An arginine lies among leucines, alanines and phenylalanines on a largely helical surface of the target, a bacterial antibiotic biosynthesis monooxygenase. The starting nanobody was modelled against this patch. All structures and binding outcomes here came from computation, and none was measured.

Target sequence: MIYGVVSVRVKAGKLREFLELFKSNAITVRQEKGCIQYIPVVDIDVSLPIQALDKNVVTILETWESLAALRDHFATPHMAAYFKKEKDLIEGVSLKMLQEA

Starting nanobody: QVQLVETGGGLVQAGGSLRLSCAASGNTKGIIEMGWFRQAPGKQRELVAAIFLGYLPKYADSVKGRFTISRDNTKGSVYLQMNSLKPEDTAVYYCAAWDILAGGSEYNYWGRGTQVTVSS

This is the structural model for those sequences.
Amino acid sequence: MIYGVVSVRVKAGKLREFLELFKSNAITVRQEKGCIQYIPVVDIDVSLPIQALDKNVVTILETWESLAALRDHFATPHMAAYFKKEKDLIEGVSLKMLQEA
Amino acid sequence: QVQLVETGGGLVQAGGSLRLSCAASGNTKGIIEMGWFRQAPGKQRELVAAIFLGYLPKYADSVKGRFTISRDNTKGSVYLQMNSLKPEDTAVYYCAAWDILAGGSEYNYWGRGTQVTVSS
């Protein structure tokens, strides 16, 4: 199991457009061999003093059966198309690739 | 953009060894795979070895067990250790990188190549 946590910083005023693009592509991504989880999530304010909040960051929770499945995911035509469209909606991306400890 | 520079080619006797190095410079944030291709005169360029995310290697059948791809995480360099070399391994070896931010196509950056010549 390979886990991904992707932080996407979205341009001001582009959040709804980004989520529509992401969710549309995510339908196809979830059908890929080896995709277990692929879901956009946003912060929820639960008013804890240690909670960090960022209204312009969408977090992507990903789970893949293997690194080979993840490589195949990046090689799909729908991901190439998605990356081309997302570039005008975002300011930055960071990625954590994780495995169970 | 990304620049790739190969080193380590040369002339070696059959049964010998060489180690190729590839240094990547520039904006490398989008590189998810690096690898080695080779092209002999009159032949098509073929994949030799690649390493995905510095972790998952793959090899052409013709080099399995003889060649090893690796990444030095400290330097960001990718290496090809070539053992038990054969005259059939004679080719120009190219480093290539797959940068998903630069256009999405596999292996969208290429080095100039380094010659490997294996004599009988």

Residues are numbered sequentially along each chain, not by an antibody scheme, which makes that target arginine Arg71. Every mutation was made in the nanobody, working from the baseline, meaning the best design so far.

## Design 1: CDR1 and CDR2

The mutations were valine in place of Ile32, tyrosine in place of Glu33, glutamate in place of Leu56 and tryptophan in place of Lys58. Ile32 had rested on target Phe74, and Leu56 on target Leu67 and Ala68. Glu33 had formed a salt bridge with target Arg71, with Lys58 near the same arginine.

Status of this set: predicted affinity fell far below the baseline. No reliable pose emerged. Losing the salt bridge and putting a charge against nonpolar residues were both plausible causes, but could not be separated.

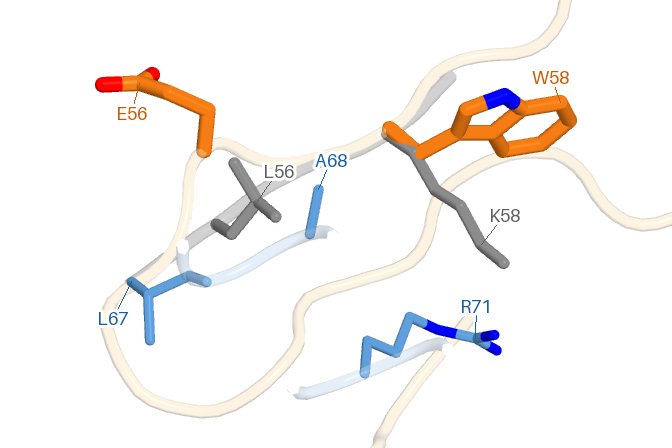
Glutamate in place of Leu56 and tryptophan in place of Lys58, laid onto the baseline pose, with old side chains gray, new ones orange, and target Leu67, Ala68 and Arg71 blue. In every panel, a dashed line is a polar contact in that particular model; the text follows the consensus of the predictions, so the two can differ.

## Design 2: position 58

This design put asparagine in place of Lys58, whose positive charge had sat close to that of target Arg71.

In our computational screen, the mutation was predicted to leave binding about unchanged, and it was not kept. Asn58 made no lasting contact with the target. Any repulsion from the lysine had apparently cost little.

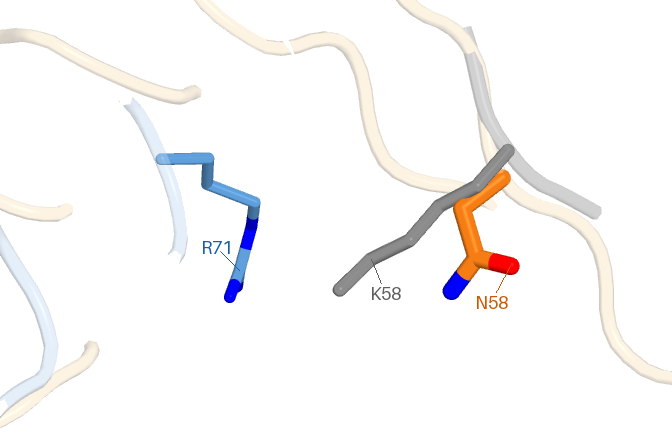
Asparagine in place of Lys58, with target Arg71.

## Design 3: CDR2 and position 107

Tyrosine went in place of both Phe52 and Leu53, lysine in place of Leu56 and valine in place of Tyr107. Phe52 had nestled among target Leu67, Leu70, Arg71 and Phe74, and Leu56 against target Leu67 and Ala68. Leu53 had only grazed target Leu67 and Leu70, as Tyr107 had target Arg71.

My read on the prediction: probably a large loss in affinity. The nanobody could not be placed with confidence, and the baseline stood. A hydroxyl at 52 or a charge at 56 may have suited the hydrophobic patch poorly.

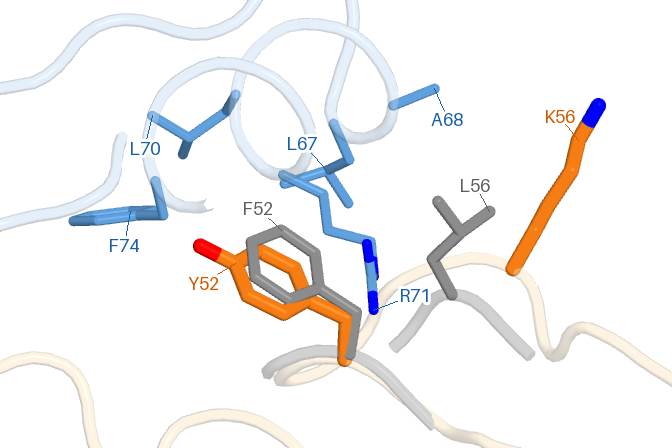
Tyrosine in place of Phe52 and lysine in place of Leu56, laid onto the baseline pose with target Leu67, Ala68, Leu70, Arg71 and Phe74.

## Design 4: positions 32 and 52

This design had glutamate in place of Ile32 and tyrosine in place of Phe52. Both old residues had touched target Phe74, and Phe52 also target Leu67, Leu70 and Arg71.

Status of the pair: computed affinity diminished sharply versus the baseline. There was no dependable pose to inspect. Both mutations added polarity beside the target's Phe74 ring, where burying an unpartnered polar group would likely be costly.

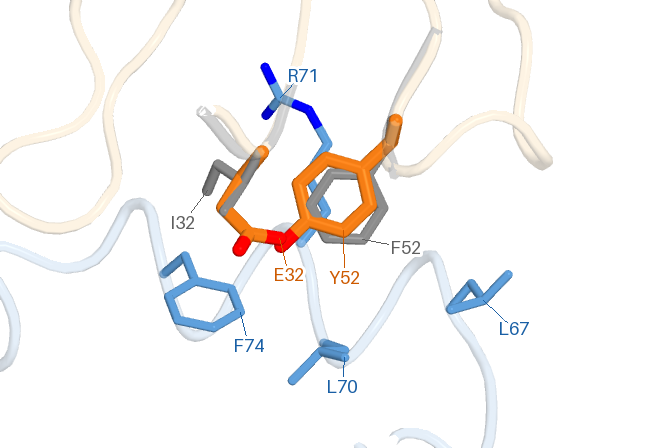
Tyrosine in place of Phe52 and glutamate in place of Ile32, laid onto the baseline pose with target Leu67, Leu70, Arg71 and Phe74.

## Design 5: positions 33 and 100

Aspartate went in place of Glu33, the salt-bridge partner of target Arg71, and lysine in place of Ile100, which had lain against target Phe74 and Phe83.

In our screen, these mutations were predicted to weaken binding greatly, and they were dropped. The pose was uncertain. The shorter acid may have fallen short of the arginine, or the lysine may have brought a charge into a nonpolar spot.

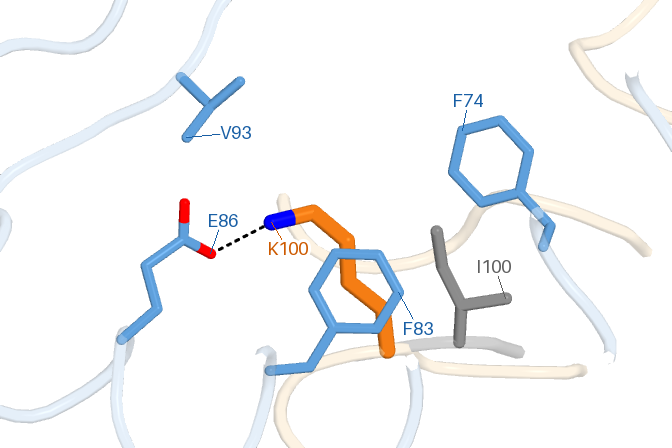
Lysine in place of Ile100, with target Phe74, Phe83, Glu86 and Val93.

## Design 6: across the loops

The mutations were asparagine in place of Ile32, serine in place of Phe52, isoleucine in place of Leu56 and tryptophan in place of Tyr107. Between them, Ile32, Phe52 and Leu56 had covered target Leu67, Ala68, Leu70, Arg71 and Phe74, while Tyr107 had brushed target Arg71.

My read on this set: probably a steep loss in predicted affinity. No convincing complex formed. Small polar residues at 32 and 52 would have removed much hydrophobic surface, although neither was tested alone.

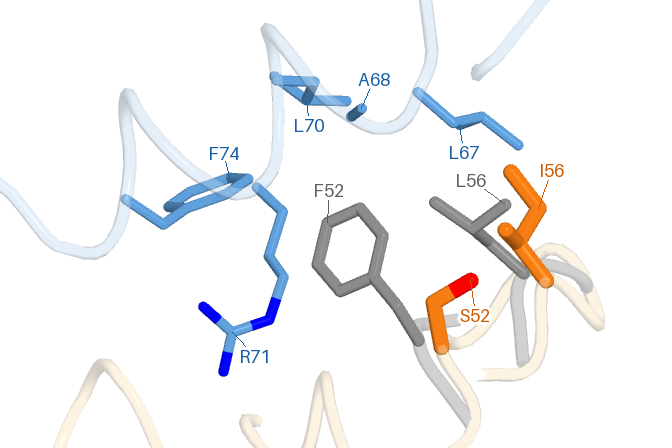
Serine in place of Phe52 and isoleucine in place of Leu56, laid onto the baseline pose with target Leu67, Ala68, Leu70, Arg71 and Phe74.

## Design 7: positions 58 and 100

Still built on the starting nanobody, this design had aspartate in place of Lys58 and valine in place of Ile100. Lys58 had been near target Arg71, and Ile100 against target Phe74 and Phe83.

Status of the pair: predicted affinity improved, and both mutations entered the baseline. Val100 kept contact with the same target rings, while Asp58 had no steady partner. A negative charge may have suited the surroundings of target Arg71, or the smaller valine may have fitted better. The neutral result with Asn58 suggested that merely removing the lysine was not enough.

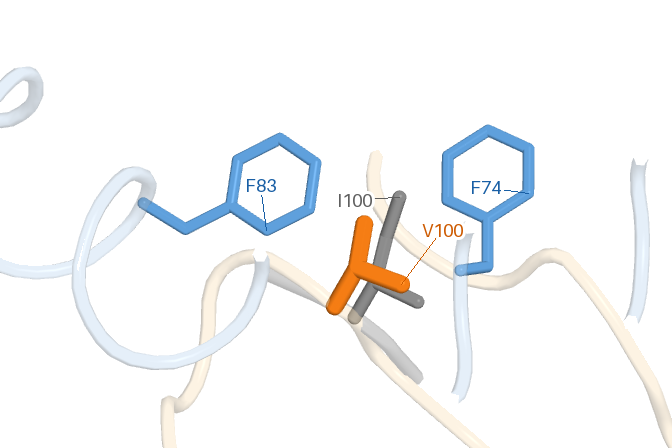
Valine in place of Ile100, with target Phe74 and Phe83.

## Design 8: position 101

Tyrosine went in place of Leu101, a CDR3 residue that had only skimmed target Phe83 and Lys87.

In our computational screen, this was predicted to strengthen binding greatly, and it was carried forward. Tyr101 lay against target Phe83 and Lys87, hydrogen-bonded to target Glu86, and made a backbone hydrogen bond with target Lys87. A ring with a polar tip seemed well matched to a spot where aromatic surface meets charged side chains.

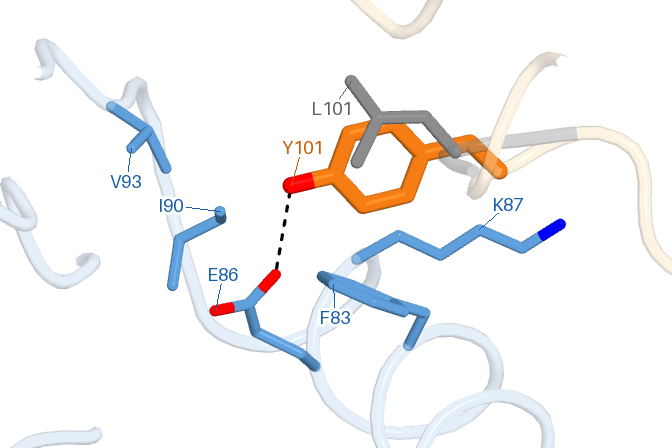
Tyrosine in place of Leu101, with target Phe83, Glu86, Lys87, Ile90 and Val93.

## Design 9: aliphatic positions

This design had valine in place of Ile32, asparagine in place of Leu53, phenylalanine in place of Leu56 and proline in place of Val100. Ile32 had met target Phe74, Leu56 target Leu67, and Val100 target Phe74 and Phe83. Leu53 had lightly touched target Leu67, Leu70 and Met97.

My read on the model: probably far less affinity than the baseline. It gave no trustworthy pose. Proline may have bent CDR3 beside Tyr101, but the other mutations could also have contributed.

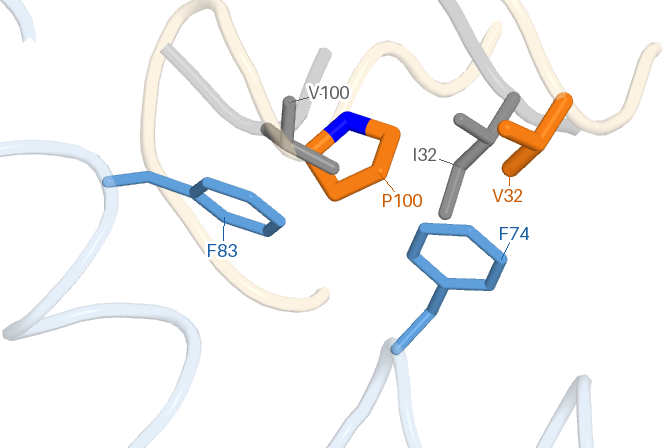
Proline in place of Val100 and valine in place of Ile32, with target Phe74 and Phe83.

## Design 10: position 106

Glycine went in place of Glu106, which had formed a salt bridge from CDR3 to target Arg71.

Status of the mutation: predicted affinity was roughly retained, and the baseline stayed as it was. Gly106 had no persistent target contact. The bridge appeared dispensable, perhaps because the nanobody's Glu33 already paired with that arginine.

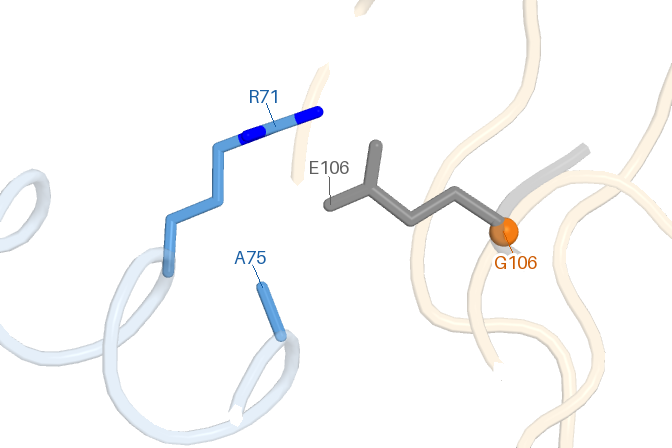
Glycine in place of Glu106, with target Arg71 and Ala75.

## Design 11: the hydroxyl at 101

This design put phenylalanine in place of Tyr101, which had contacted target Phe83 and Lys87 and made hydrogen bonds with target Glu86 and Lys87.

In our screen, the mutation was predicted to weaken binding, so tyrosine stayed. Phe101 kept the contact with target Phe83 and the backbone hydrogen bond with target Lys87. It lost the packing against that lysine and the bond to target Glu86. The hydroxyl, the only chemical difference, probably helped hold the ring in position.

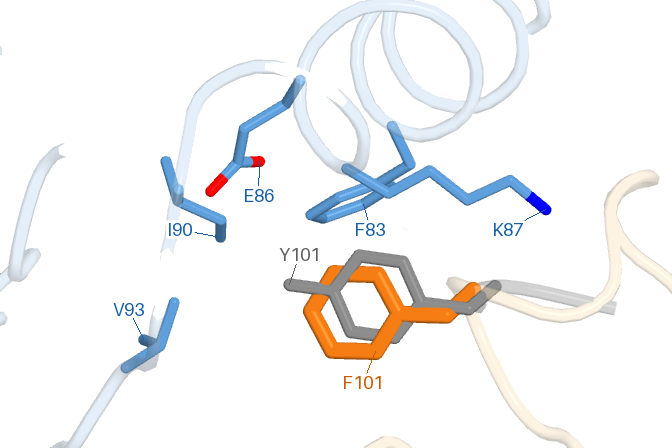
Phenylalanine in place of Tyr101, with target Phe83, Glu86 and Lys87.

## Design 12: positions 101 and 106

Leucine went in place of Tyr101, which had engaged target Phe83, Glu86 and Lys87, and glycine in place of Glu106, a partner of target Arg71.

My read on the pair: probably a large loss in computed affinity, and neither was kept. Neither new residue held a steady contact with the target. Since Gly106 alone had been neutral, losing the tyrosine was the likelier cause.

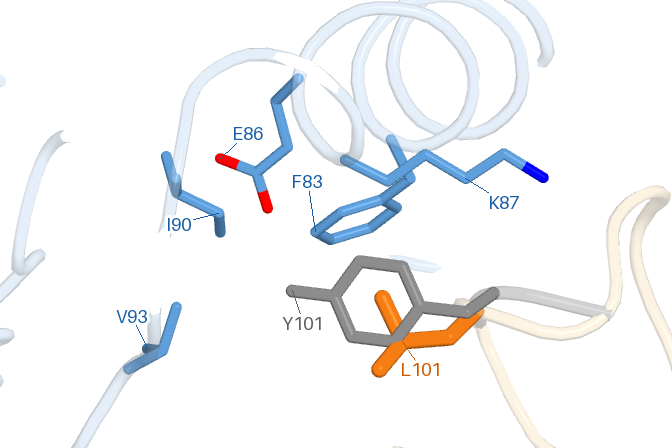
Leucine in place of Tyr101, with target Phe83, Glu86 and Lys87.

## Design 13: position 55

This design had leucine in place of Tyr55, a CDR2 residue that had leaned on target Leu67.

Status of the mutation: modelled affinity stayed about level, and the baseline was unchanged. Leu55 also met target Leu67, and its neighbour Leu56 picked up target Ala68. Either side chain seemed to supply enough nonpolar surface here.

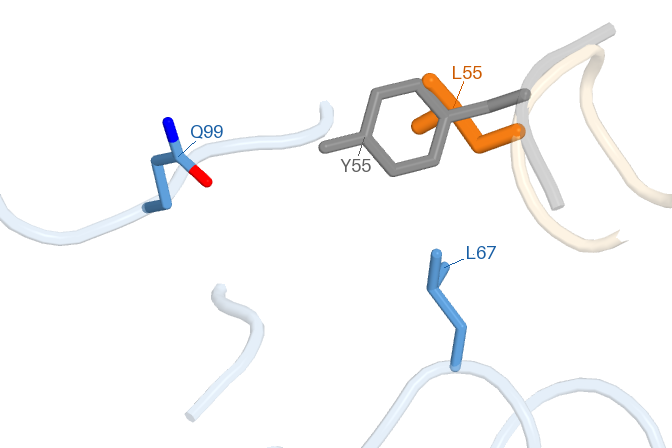
Leucine in place of Tyr55, with target Leu67 and Gln99.

## Design 14: CDR2 and CDR3

The mutations were leucine in place of Tyr55, threonine in place of both Pro57 and Ser105, and glycine in place of Glu106. Tyr55 had touched target Leu67, and Glu106 had paired with target Arg71. Pro57 and Ser105 had had no stable target contact.

In our computational screen, the set was predicted to strengthen binding, and all four mutations joined the baseline. Thr105 reached target Ala75, Leu55 held target Leu67, and Leu56 gained target Ala68. Thr57 and Gly106 had no steady partners. As Leu55 and Gly106 had each been neutral alone, the added methyl of Thr105 was a plausible source of the gain, though an effect of Thr57 or of the combination remained possible.

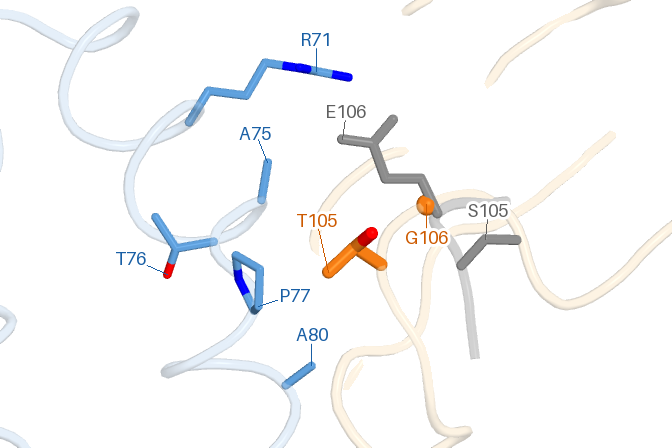
Threonine in place of Ser105 and glycine in place of Glu106, with target Arg71, Ala75, Thr76, Pro77 and Ala80.

## Design 15: positions 32, 52, 53 and 100

Leucine went in place of Ile32, glutamate in place of Phe52, tryptophan in place of Leu53 and methionine in place of Val100. Ile32, Phe52 and Val100 had surrounded target Phe74, with Phe52 also on target Leu70 and Arg71, and Val100 on target Phe83. Leu53 had just reached target Leu67 and Leu70.

My read on the prediction: probably much lower affinity than the baseline. The binding mode was unresolved. Even with target Arg71 nearby, glutamate was likely a poor substitute for a ring among nonpolar residues, though its effect was not isolated.

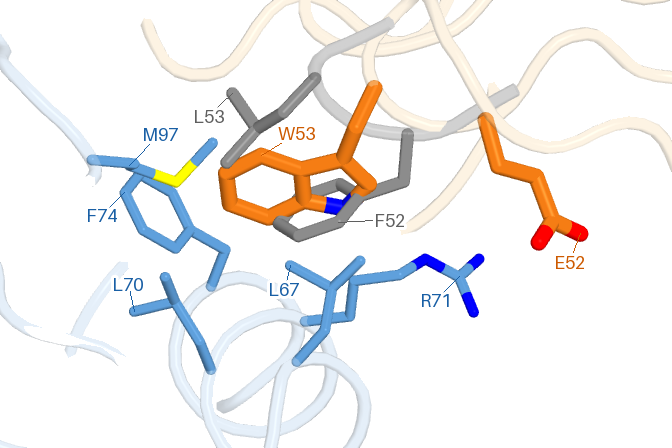
Tryptophan in place of Leu53 and glutamate in place of Phe52, with target Leu67, Leu70, Arg71, Phe74 and Met97.

## Design 16: leucine at 101

The sole mutation was leucine in place of Tyr101, which in this baseline had lain against target Phe83 and Lys87 and hydrogen-bonded to target Glu86.

Status of the mutation: predicted affinity diminished versus the baseline, which kept its tyrosine. Leu101 made only a backbone hydrogen bond with target Lys87. The nanobody's Phe52 gained contact with target Leu67, apparently too little to offset the missing ring and hydroxyl.

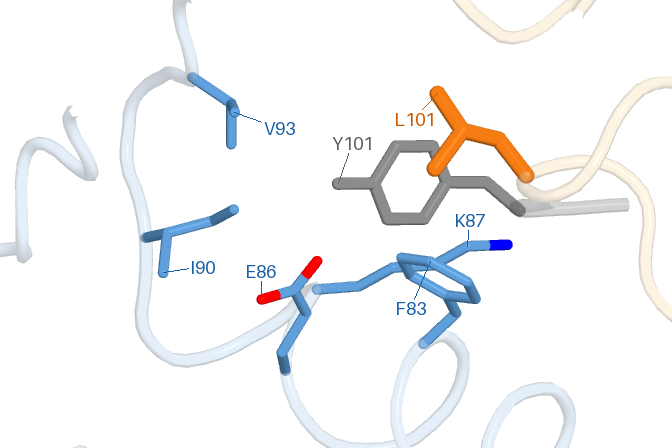
Leucine in place of Tyr101, with target Phe83, Glu86, Lys87, Ile90 and Val93.

## Design 17: tryptophans and methionines

This design put tryptophan in place of both Phe52 and Leu55, and methionine in place of both Trp98 and Val100. Phe52 had touched target Leu70, Arg71 and Phe74, and Leu55 target Leu67. Trp98 had covered target Arg71, Phe74 and Ala75, and Val100 target Phe74 and Phe83.

In our screen, the set was predicted to weaken binding severely, and it was discarded. No pose could be trusted. Since every replacement was still hydrophobic, a mismatch of shape seemed the likeliest explanation.

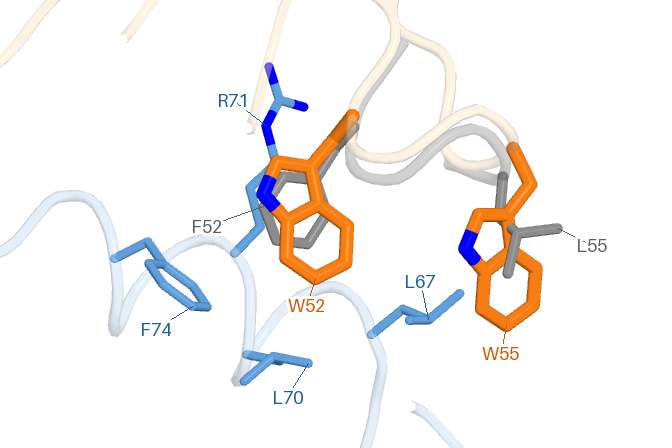
Tryptophan in place of both Phe52 and Leu55, with target Leu67, Leu70, Arg71 and Phe74.

## What the predictions favored

Design 14 was the best overall, with a confidently modelled interface and predicted binding far better than at the start. It carried Asp58 and Val100 from design 7, Tyr101 from design 8, and its own Leu55, Thr57, Thr105 and Gly106.

Final nanobody: QVQLVETGGGLVQAGGSLRLSCAASGNTKGIIEMGWFRQAPGKQRELVAAIFLGLLTDYADSVKGRFTISRDNTKGSVYLQMNSLKPEDTAVYYCAAWDVYAGGTGYNYWGRGTQVTVSS

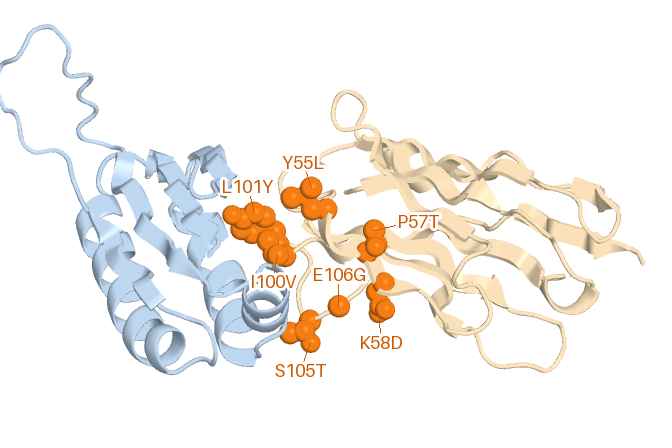
The whole final complex, with the target pale blue, the nanobody pale orange, and side chains that differ from the start as orange spheres.

The predictions favored a hydrophobic cluster around target Phe74, made of aromatic Phe52 and Trp98 and branched Ile32 and Val100, with Glu33 countering target Arg71 alongside. These nanobody positions were only mutated in combination, so their individual needs remained inferences. The clearest preference was for tyrosine at 101, with its ring against target Phe83 and Lys87 and a hydrogen bond to target Glu86.

At the edges, the favored design set Leu55 and Leu56 against target Leu67, and Thr105 against target Ala75. Position 55 accepted tyrosine or leucine, and the salt bridge from 106 was optional. The changes to avoid were phenylalanine or leucine at 101 and combinations that added polarity to, or extensively reshaped, the cluster around target Phe74. Every design that replaced the nanobody's Phe52 was predicted to bind far more weakly.